Student: How does a nanobody grip a site where greasy and aromatic side chains lie among charges and exposed backbone? The target is a CdiI immunity protein domain-containing protein from Paraburkholderia.

Its sequence is: MVDGEEYGNLTGLIRSRFHEDFDLFGNSVEELVSSYTAKMSTTDIDALMSDIDSFKADYPETLDSEFKERFGRQFDPVLWGYTTASFLDEVKRLLSE

The starting nanobody is: EVQLVESGGGLVQPGGSLTLSCAASGSTFSIFLMAWYRQAPGKKRELVAGINIGGIIYYADSVKGRFTISRDNAKNSVYLQMNSLRAEDTAVYYCAVNLSPYSLKLHWGQGTLVTVSS

The predicted pose of the binder on its target:
């Protein structure tokens, strides 16, 4: 079975907003998420939330290492005082507002 | 306003070692995160290593086992010991700090050039 772009909406969020130049869009997780979602449809937001849920469900015991492998060169939430799970939960919370 | 001064860059042969240093100066405040980034010609700046005030450390996979980050909180300084250097480690290395976990803002140094060449 070949998945399409695995977690494509989550990847898009992280790589466009949570990188070395992220202060161009804001200085908080809330501001960065809001800047990304400002022009997203409800369908795209739902797909992003689904990506987060799937990522957590697919890697329940390796969440930190899997996130680091895919995104750690841009952003590692643990350095900023989150766990990977708490970071992803915060993003979902912000998307549901 | 915090000022960051990097030092320790230079020319080194493959297999050699360098220690980069970064001293933060300014008002008296705790620094939450201290990190090293690098930017090679034609590439985006990437996180190489980071250490927060709680002792949590990150290394990029490409440098793990060869580079060691440490910090001296009394001196507001961060260090990067680089061993077993390779040509692909050639880059401008930037010190970056974050002052508070309630913000994602980074303050950047001017950069120091590391060239690994025979």
């Amino acid at each position: 079975m070949v998945d399409g772009e695995e977690y494509g909406n989550l990847t898009g969020l992280i790589r466009s907003r949570f990188h070395e130049d992220f202060d161009l869009f804001g200085n908080s997780v809330e501001e960065l998420v809001s800047s990304y979602t400002a022009k997203m449809s409800t369908t795209d937001i739902d797909a992003l939330m689904s990506d987060i849920d799937s990522f957590k469900a697919d890697y329940p015991e390796t969440l930190d290492s899997e996130f680091k492998e895919r995104f750690g060169r841009q952003f590692d939430p643990v350095l900023w005082g989150y766990t990977t799970a708490s970071f992803l939960d915060e993003v979902k919370r912000l998307l549901s507002e | 306003e915090v000022q960051l001064v990097e030092s320790g860059g230079g020319l080194v042969q493959p297999g050699g070692s360098l220690t980069l240093s970064c001293a933060a100066s300014g008002s008296t405040f705790s620094i939450f995160l201290m990190a090293w980034y690098r930017q090679a010609p034609g590439k985006k700046r990437e996180l190489v290593a980071g250490i927060n005030i709680g002792g949590i450390i990150y290394y990029a996979d490409s440098v793990k086992g060869r580079f060691t980050i440490s910090r001296d909180n009394a001196k507001n300084s961060v260090y990067l010991q680089m061993n077993s250097l390779r040509a692909e480690d050639t880059a401008v290395y930037y010190c970056a700090v974050n002052l508070s976990p309630y913000s994602l803002k980074l303050h950047w140094g001017q950069g120091t050039l590391v060239t690994v060449s025979s």

Tutor: It has to cover the nonpolar surface while giving polar groups partners. At the start, binder F32, L33, N98, L104 and L106 gather around target W80, and CDR2 lies by target L79. Numbering runs sequentially along each chain, not by an antibody scheme. Every structure and outcome here is a model's prediction rather than a laboratory measurement.

Student: Each round is compared with the best design so far, the parent. What do binder replacements Y58->G and Y102->R do?

Tutor: Predicted affinity increases, and this becomes the parent. In CDR2, Y58 lies against target K68, G72, D76 and L79 and hydrogen-bonds to the G72 backbone, whereas glycine only grazes L79. In CDR3, Y102 has no steady contact, and arginine brushes target S28. These contacts don't explain the gain.

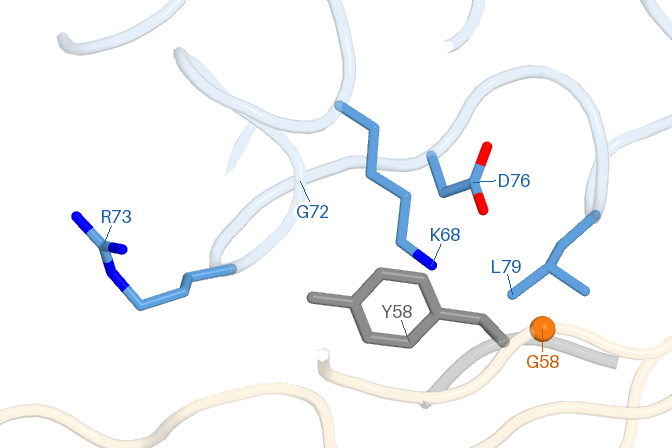
Y58->G beside target K68, G72, D76 and L79, with the old side chain gray, the new orange and target residues blue. Throughout, dashed lines are the polar contacts of just the one model drawn; the discussion ignores those that don't recur across predictions.

Student: What about L33->Y in CDR1?

Tutor: It scores far below the parent. Leucine nestles against target L79 and W80, but with tyrosine the binder has no reliable placement. The larger, polar-tipped ring probably doesn't fit there.

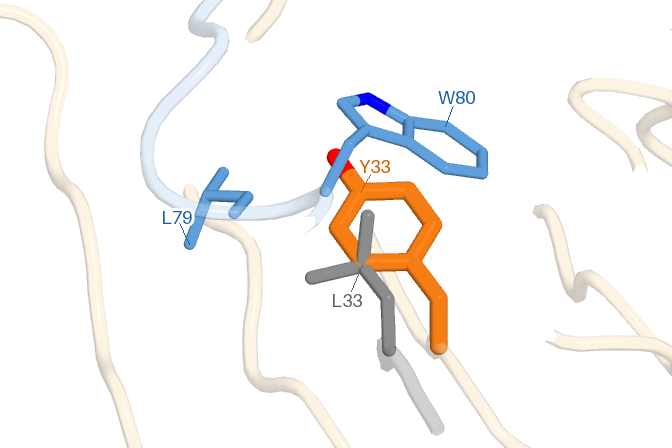
L33->Y with target L79 and W80.

Student: And N98->L in CDR3?

Tutor: That is predicted to be helpful, and it is carried forward. Both residues touch target W80, but a hydrocarbon plausibly suits the indole ring better than an amide does. Binder F32 also gains target G81, and binder Y37 hydrogen-bonds to the target's Q74 backbone, while binder S103 loses its bond to target N27.

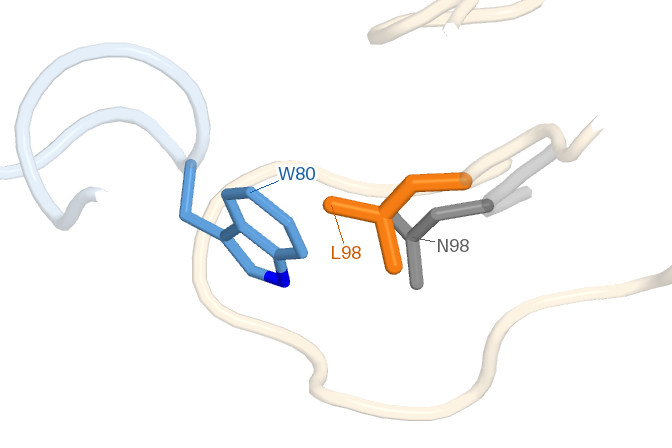
N98->L next to target W80.

Student: How do L33->D, N52->Y and L104->T fare together?

Tutor: Predicted affinity decreases sharply, and no dependable pose emerges. In the parent, N52 in CDR2 bonds to the target's L79 backbone, and L104 in CDR3 occupies a pocket lined by target F18, F22, V29, L32 and F75. Putting polar groups in place of either leucine could be costly, though nothing isolates the cause.

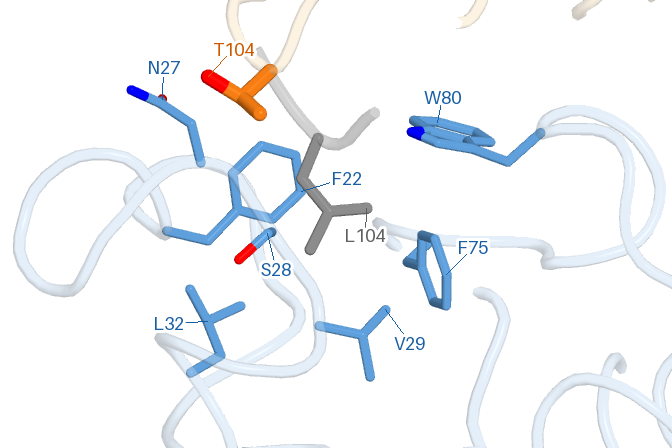
L104->T laid onto the parent's pose, among target F22, V29, L32 and F75.

Student: Suppose we take I57->V, R102->H and L104->Y?

Tutor: The variant scores far below the parent and cannot be placed with confidence. Binder I57 only skims target L79, but R102 in this parent bonds to the backbone of target W80 and G81 and rests on Y82. Histidine might lose that arrangement, or tyrosine's hydroxyl might be unwelcome in the oily pocket.

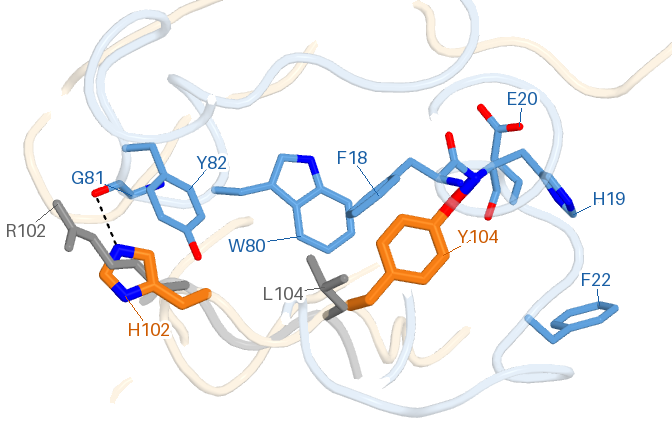
L104->Y and R102->H with target F18, F22, W80, G81 and Y82.

Student: What happens with I51->M and L98->W?

Tutor: They are predicted to be very harmful, leaving the pose uncertain. Binder I51 in CDR2 hardly reaches target L79, while binder L98 sits directly against target W80. Crowding by the new tryptophan is a reasonable guess.

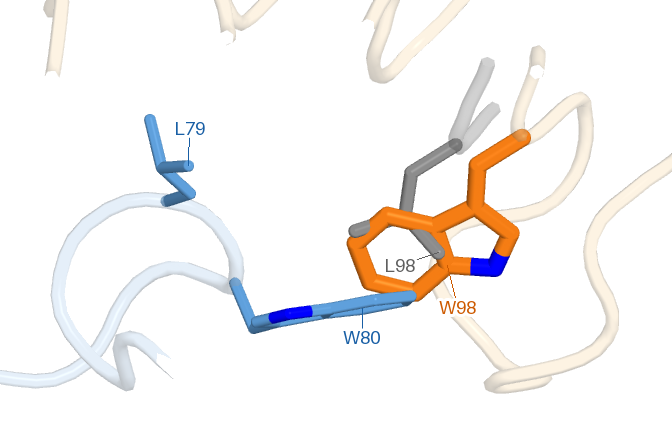
L98->W near target L79 and W80.

Student: And L33->F, S103->G and L106->F?

Tutor: Predicted affinity drops steeply, with no trustworthy pose. Both leucines touch target W80, and L106 also meets target F22, so rings may overfill these spaces. Binder S103 makes only light contact, but glycine could loosen CDR3.

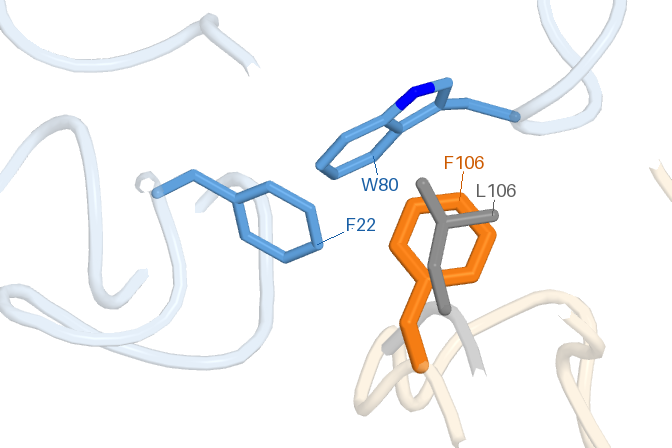
L106->F with target F22 and W80.

Student: What about L33->I with R102->G?

Tutor: This scores far below the parent, and its placement is unresolved. Isoleucine moves a branch toward the backbone beside target L79 and W80. Glycine removes the side chain that meets target Y82 and adds flexibility. Either could contribute.

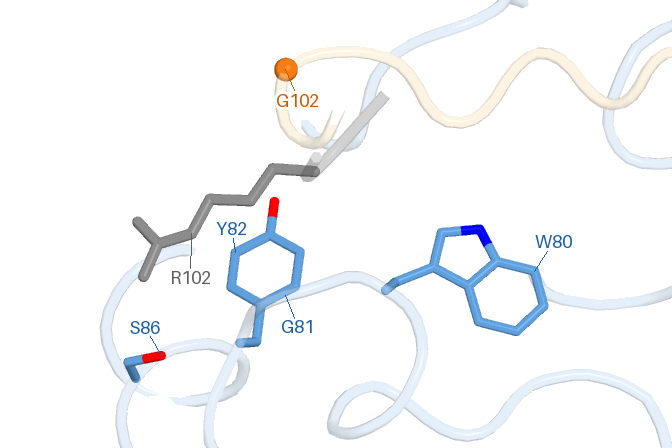
R102->G laid onto the parent's pose, with target W80, G81, Y82 and S86.

Student: What does G50->F do in CDR2?

Tutor: It is predicted to be strongly harmful. Glycine just reaches target L79, and phenylalanine leaves no convincing pose. A faint contact need not mean there is room for a ring.

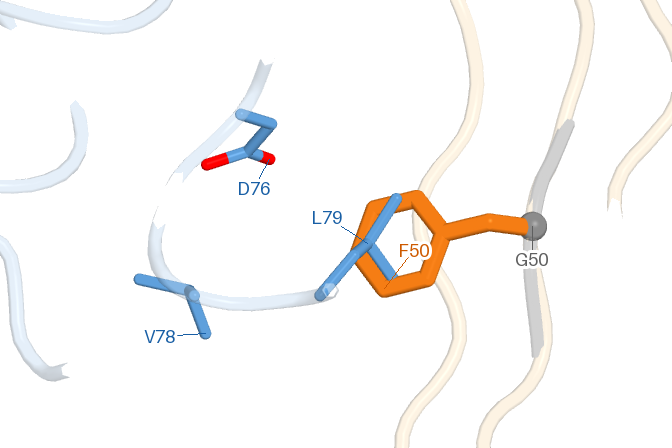
G50->F laid onto the parent's pose, by target D76, V78 and L79.

Student: How about L33->V, G58->Y and L104->F?

Tutor: Together they are predicted to be harmless, scoring about level with the parent, which stays. Valine keeps target L79 but loses W80. Tyrosine regains target K68, D76 and the G72 backbone bond. Phenylalanine keeps the pocket contacts and adds target W80 and Y82. Gains and losses may cancel.

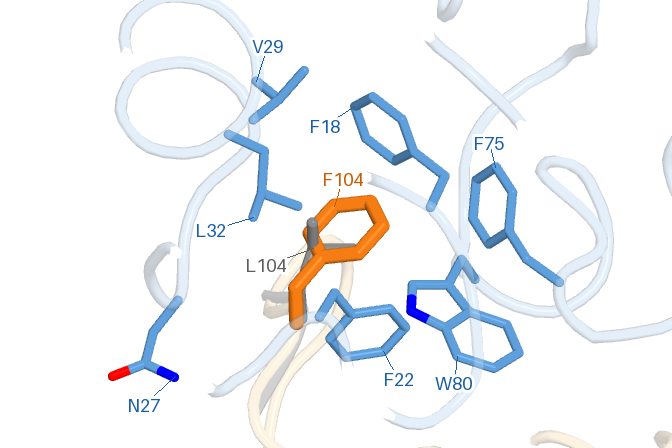
L104->F among target F18, F22, V29, L32, F75 and W80.

Student: And L33->I, L98->N and L104->F?

Tutor: Predicted affinity decreases greatly. Isoleucine still touches target L79 and W80, and asparagine still touches W80, but the binder's F32 and Y37 lose target G81 and Q74. Phenylalanine gains target W80 while losing others, including L32. Undoing the helpful leucine at 98 probably accounts for part of this.

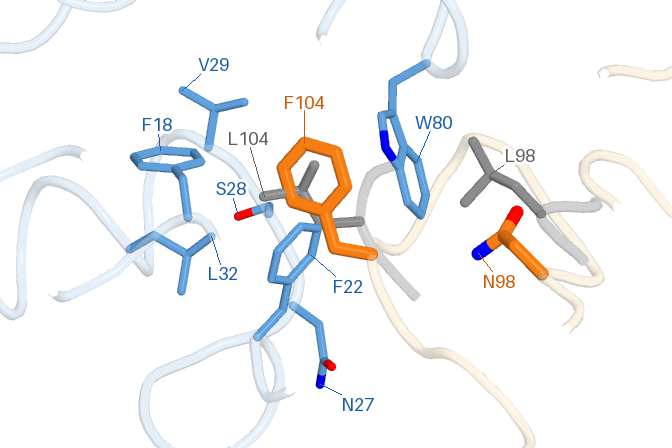
L104->F and L98->N with target F18, F22, V29 and W80.

Student: What comes of G50->V?

Tutor: It scores far below the parent, with no settled pose. Since valine and phenylalanine both fare badly alone, the spot beside target L79 seems to need glycine's small size or its backbone freedom.

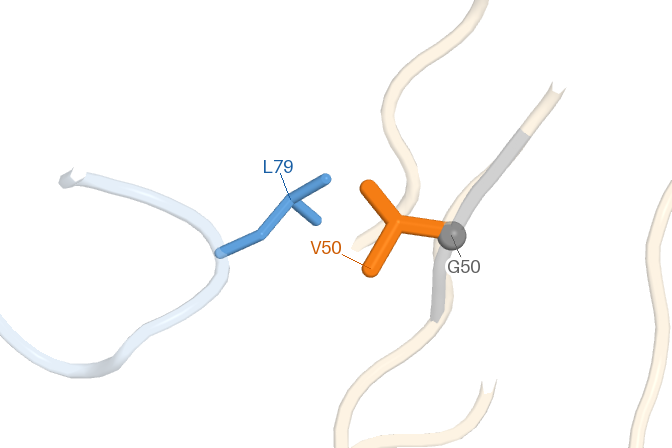
G50->V laid onto the parent's pose, beside target L79.

Student: What about L33->V, G58->H and L98->N?

Tutor: The set is predicted to be harmful. Histidine reaches target K68 and L79 and hydrogen-bonds to D76 and the G72 backbone, while valine keeps target W80 but loses L79. Asparagine stays on target W80, yet the contacts with G81 and Q74 vanish again. New hydrogen bonds don't guarantee a better design.

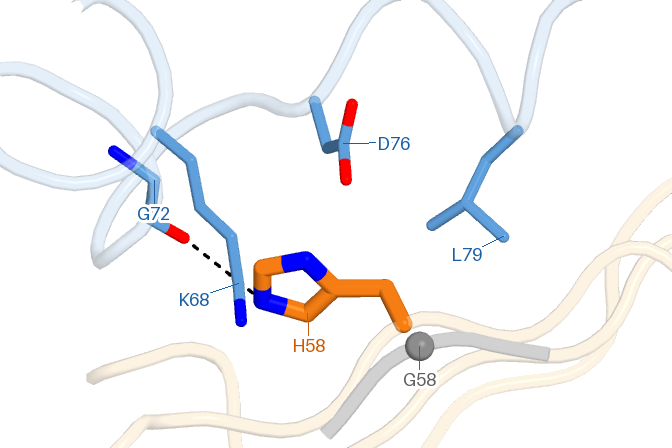
G58->H with target K68, G72, D76 and L79.

Student: How do Y59->W, L98->Y and R102->L turn out?

Tutor: Predicted affinity falls a long way, and no clear pose remains. Binder Y59 in CDR2 bonds to target K68 through its backbone, which tryptophan could in principle preserve. A ring at 98 may crowd target W80, and leucine may not replace arginine beside target Y82.

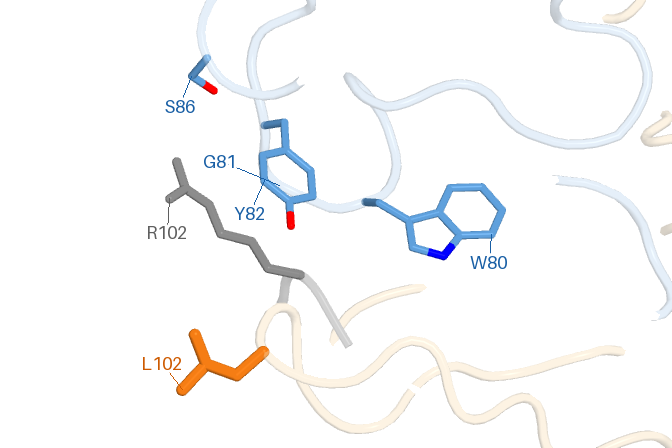
R102->L laid onto the parent's pose, with target W80, G81, Y82 and S86.

Student: And F32->M, S103->H and L104->I?

Tutor: They score far below the parent, without a credible placement. Methionine removes the CDR1 ring lying against target W80 and G81, histidine adds bulk where serine skims target N27 and W80, and isoleucine reshapes the pocket residue. Staying hydrophobic may not be enough, though these effects can't be separated.

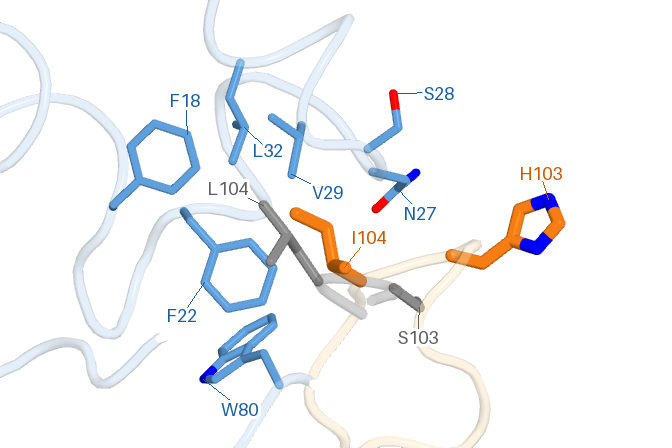
L104->I and S103->H with target F18, F22, N27, V29 and W80.

Student: What does R102->T do alone?

Tutor: Predicted affinity decreases. Threonine has no steady contact, so the bonds to target W80 and G81 and the contact with Y82 disappear. Binder L104 also loses target F75, although binder K105 gains a salt bridge with target D23. Arginine seems to help seat the whole loop.

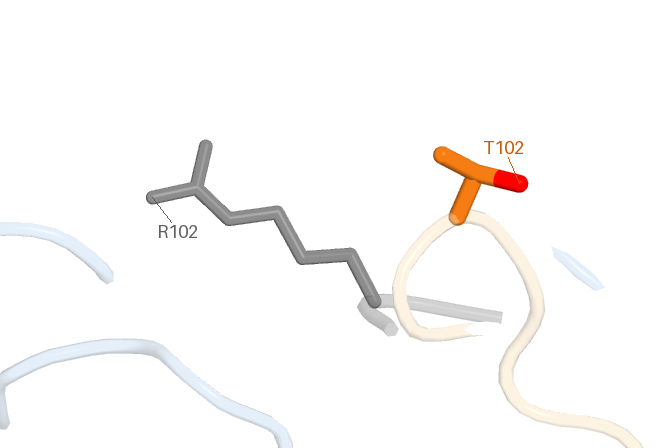
R102->T, with the parent laid onto the new pose and no target residue close enough to draw.

Student: What about I51->L, G58->D and R102->L?

Tutor: They are predicted to be very harmful. Position 51 still just grazes target L79. Aspartate forms a salt bridge with target K68 but sits near the like charge of D76. Leucine at 102 loses arginine's contacts, and target F75 slips away from binder L104, as with threonine. Repulsion and a shifted loop may both matter.

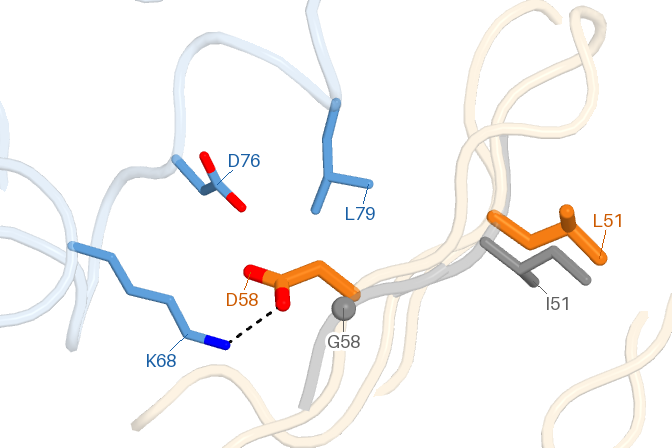
G58->D and I51->L with target K68, D76 and L79.

Student: And L33->R with K105->Y?

Tutor: The pair scores far below the parent and yields no reliable complex. Arginine brings length and charge to the nonpolar patch at target L79 and W80, a likely mismatch. Replacing K105, the CDR3 residue leaning on target N27, may add to the cost.

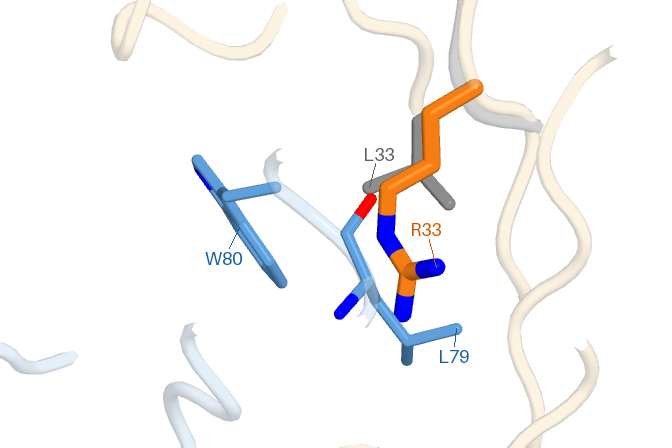
L33->R laid onto the parent's pose, by target L79 and W80.

Student: What happens with G54->D, G58->R and L104->F?

Tutor: Predicted affinity increases, making this the new parent. Position 54 in CDR2 has no steady contact before or after. Arginine stretches along target V78 and L79 and forms a salt bridge with D76, while binder D61 pairs with target K68. Phenylalanine keeps the backbone bond to target N27, losing F22 but adding W80 and Y82. Charge pairing and a fuller pocket are plausible reasons, but neither is isolated.

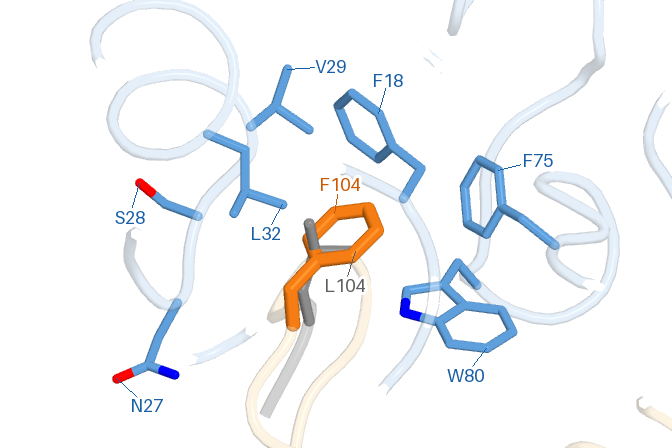
L104->F among target F18, N27, V29, L32, F75 and W80.

Student: Which design comes out best overall?

Tutor: That one, which carries G54->D, Y58->R, N98->L, Y102->R and L104->F. It scores far above the start, and its predicted interface is moderately confident.

Its sequence is: EVQLVESGGGLVQPGGSLTLSCAASGSTFSIFLMAWYRQAPGKKRELVAGINIDGIIRYADSVKGRFTISRDNAKNSVYLQMNSLRAEDTAVYYCAVLLSPRSFKLHWGQGTLVTVSS

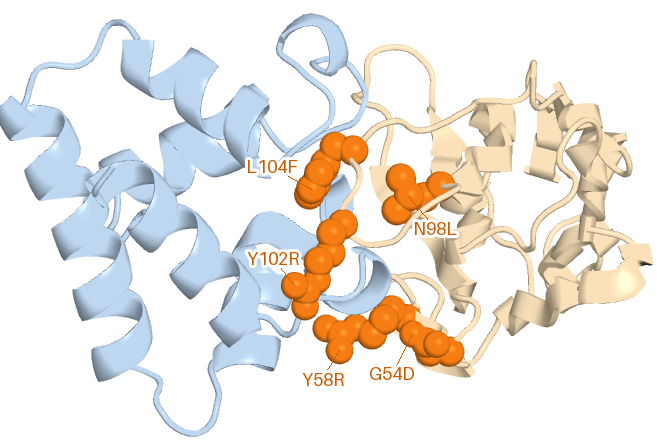
The whole final complex, with the target pale blue, the binder pale orange and side chains that differ from the start as orange spheres.

Student: So what does this target want from a binder?

Tutor: The predictions favor a snug nonpolar cover over target L79 and W80, built from binder F32, L33, L98 and L106, with the clearest evidence for leucine over asparagine at 98. At binder 104 they favor leucine or phenylalanine in the hydrophobic pocket, with a backbone bond to target N27. Around that core, they favor arginine at 102 against target G81 and Y82, and, less certainly, arginine at 58 facing target D76.

They also favor keeping glycine at binder 50. Variants with rings or charges at 33, rings at 98, hydroxyl groups at 104 or an acid at 58 all score poorly, so those look best avoided, though most appear only alongside other replacements.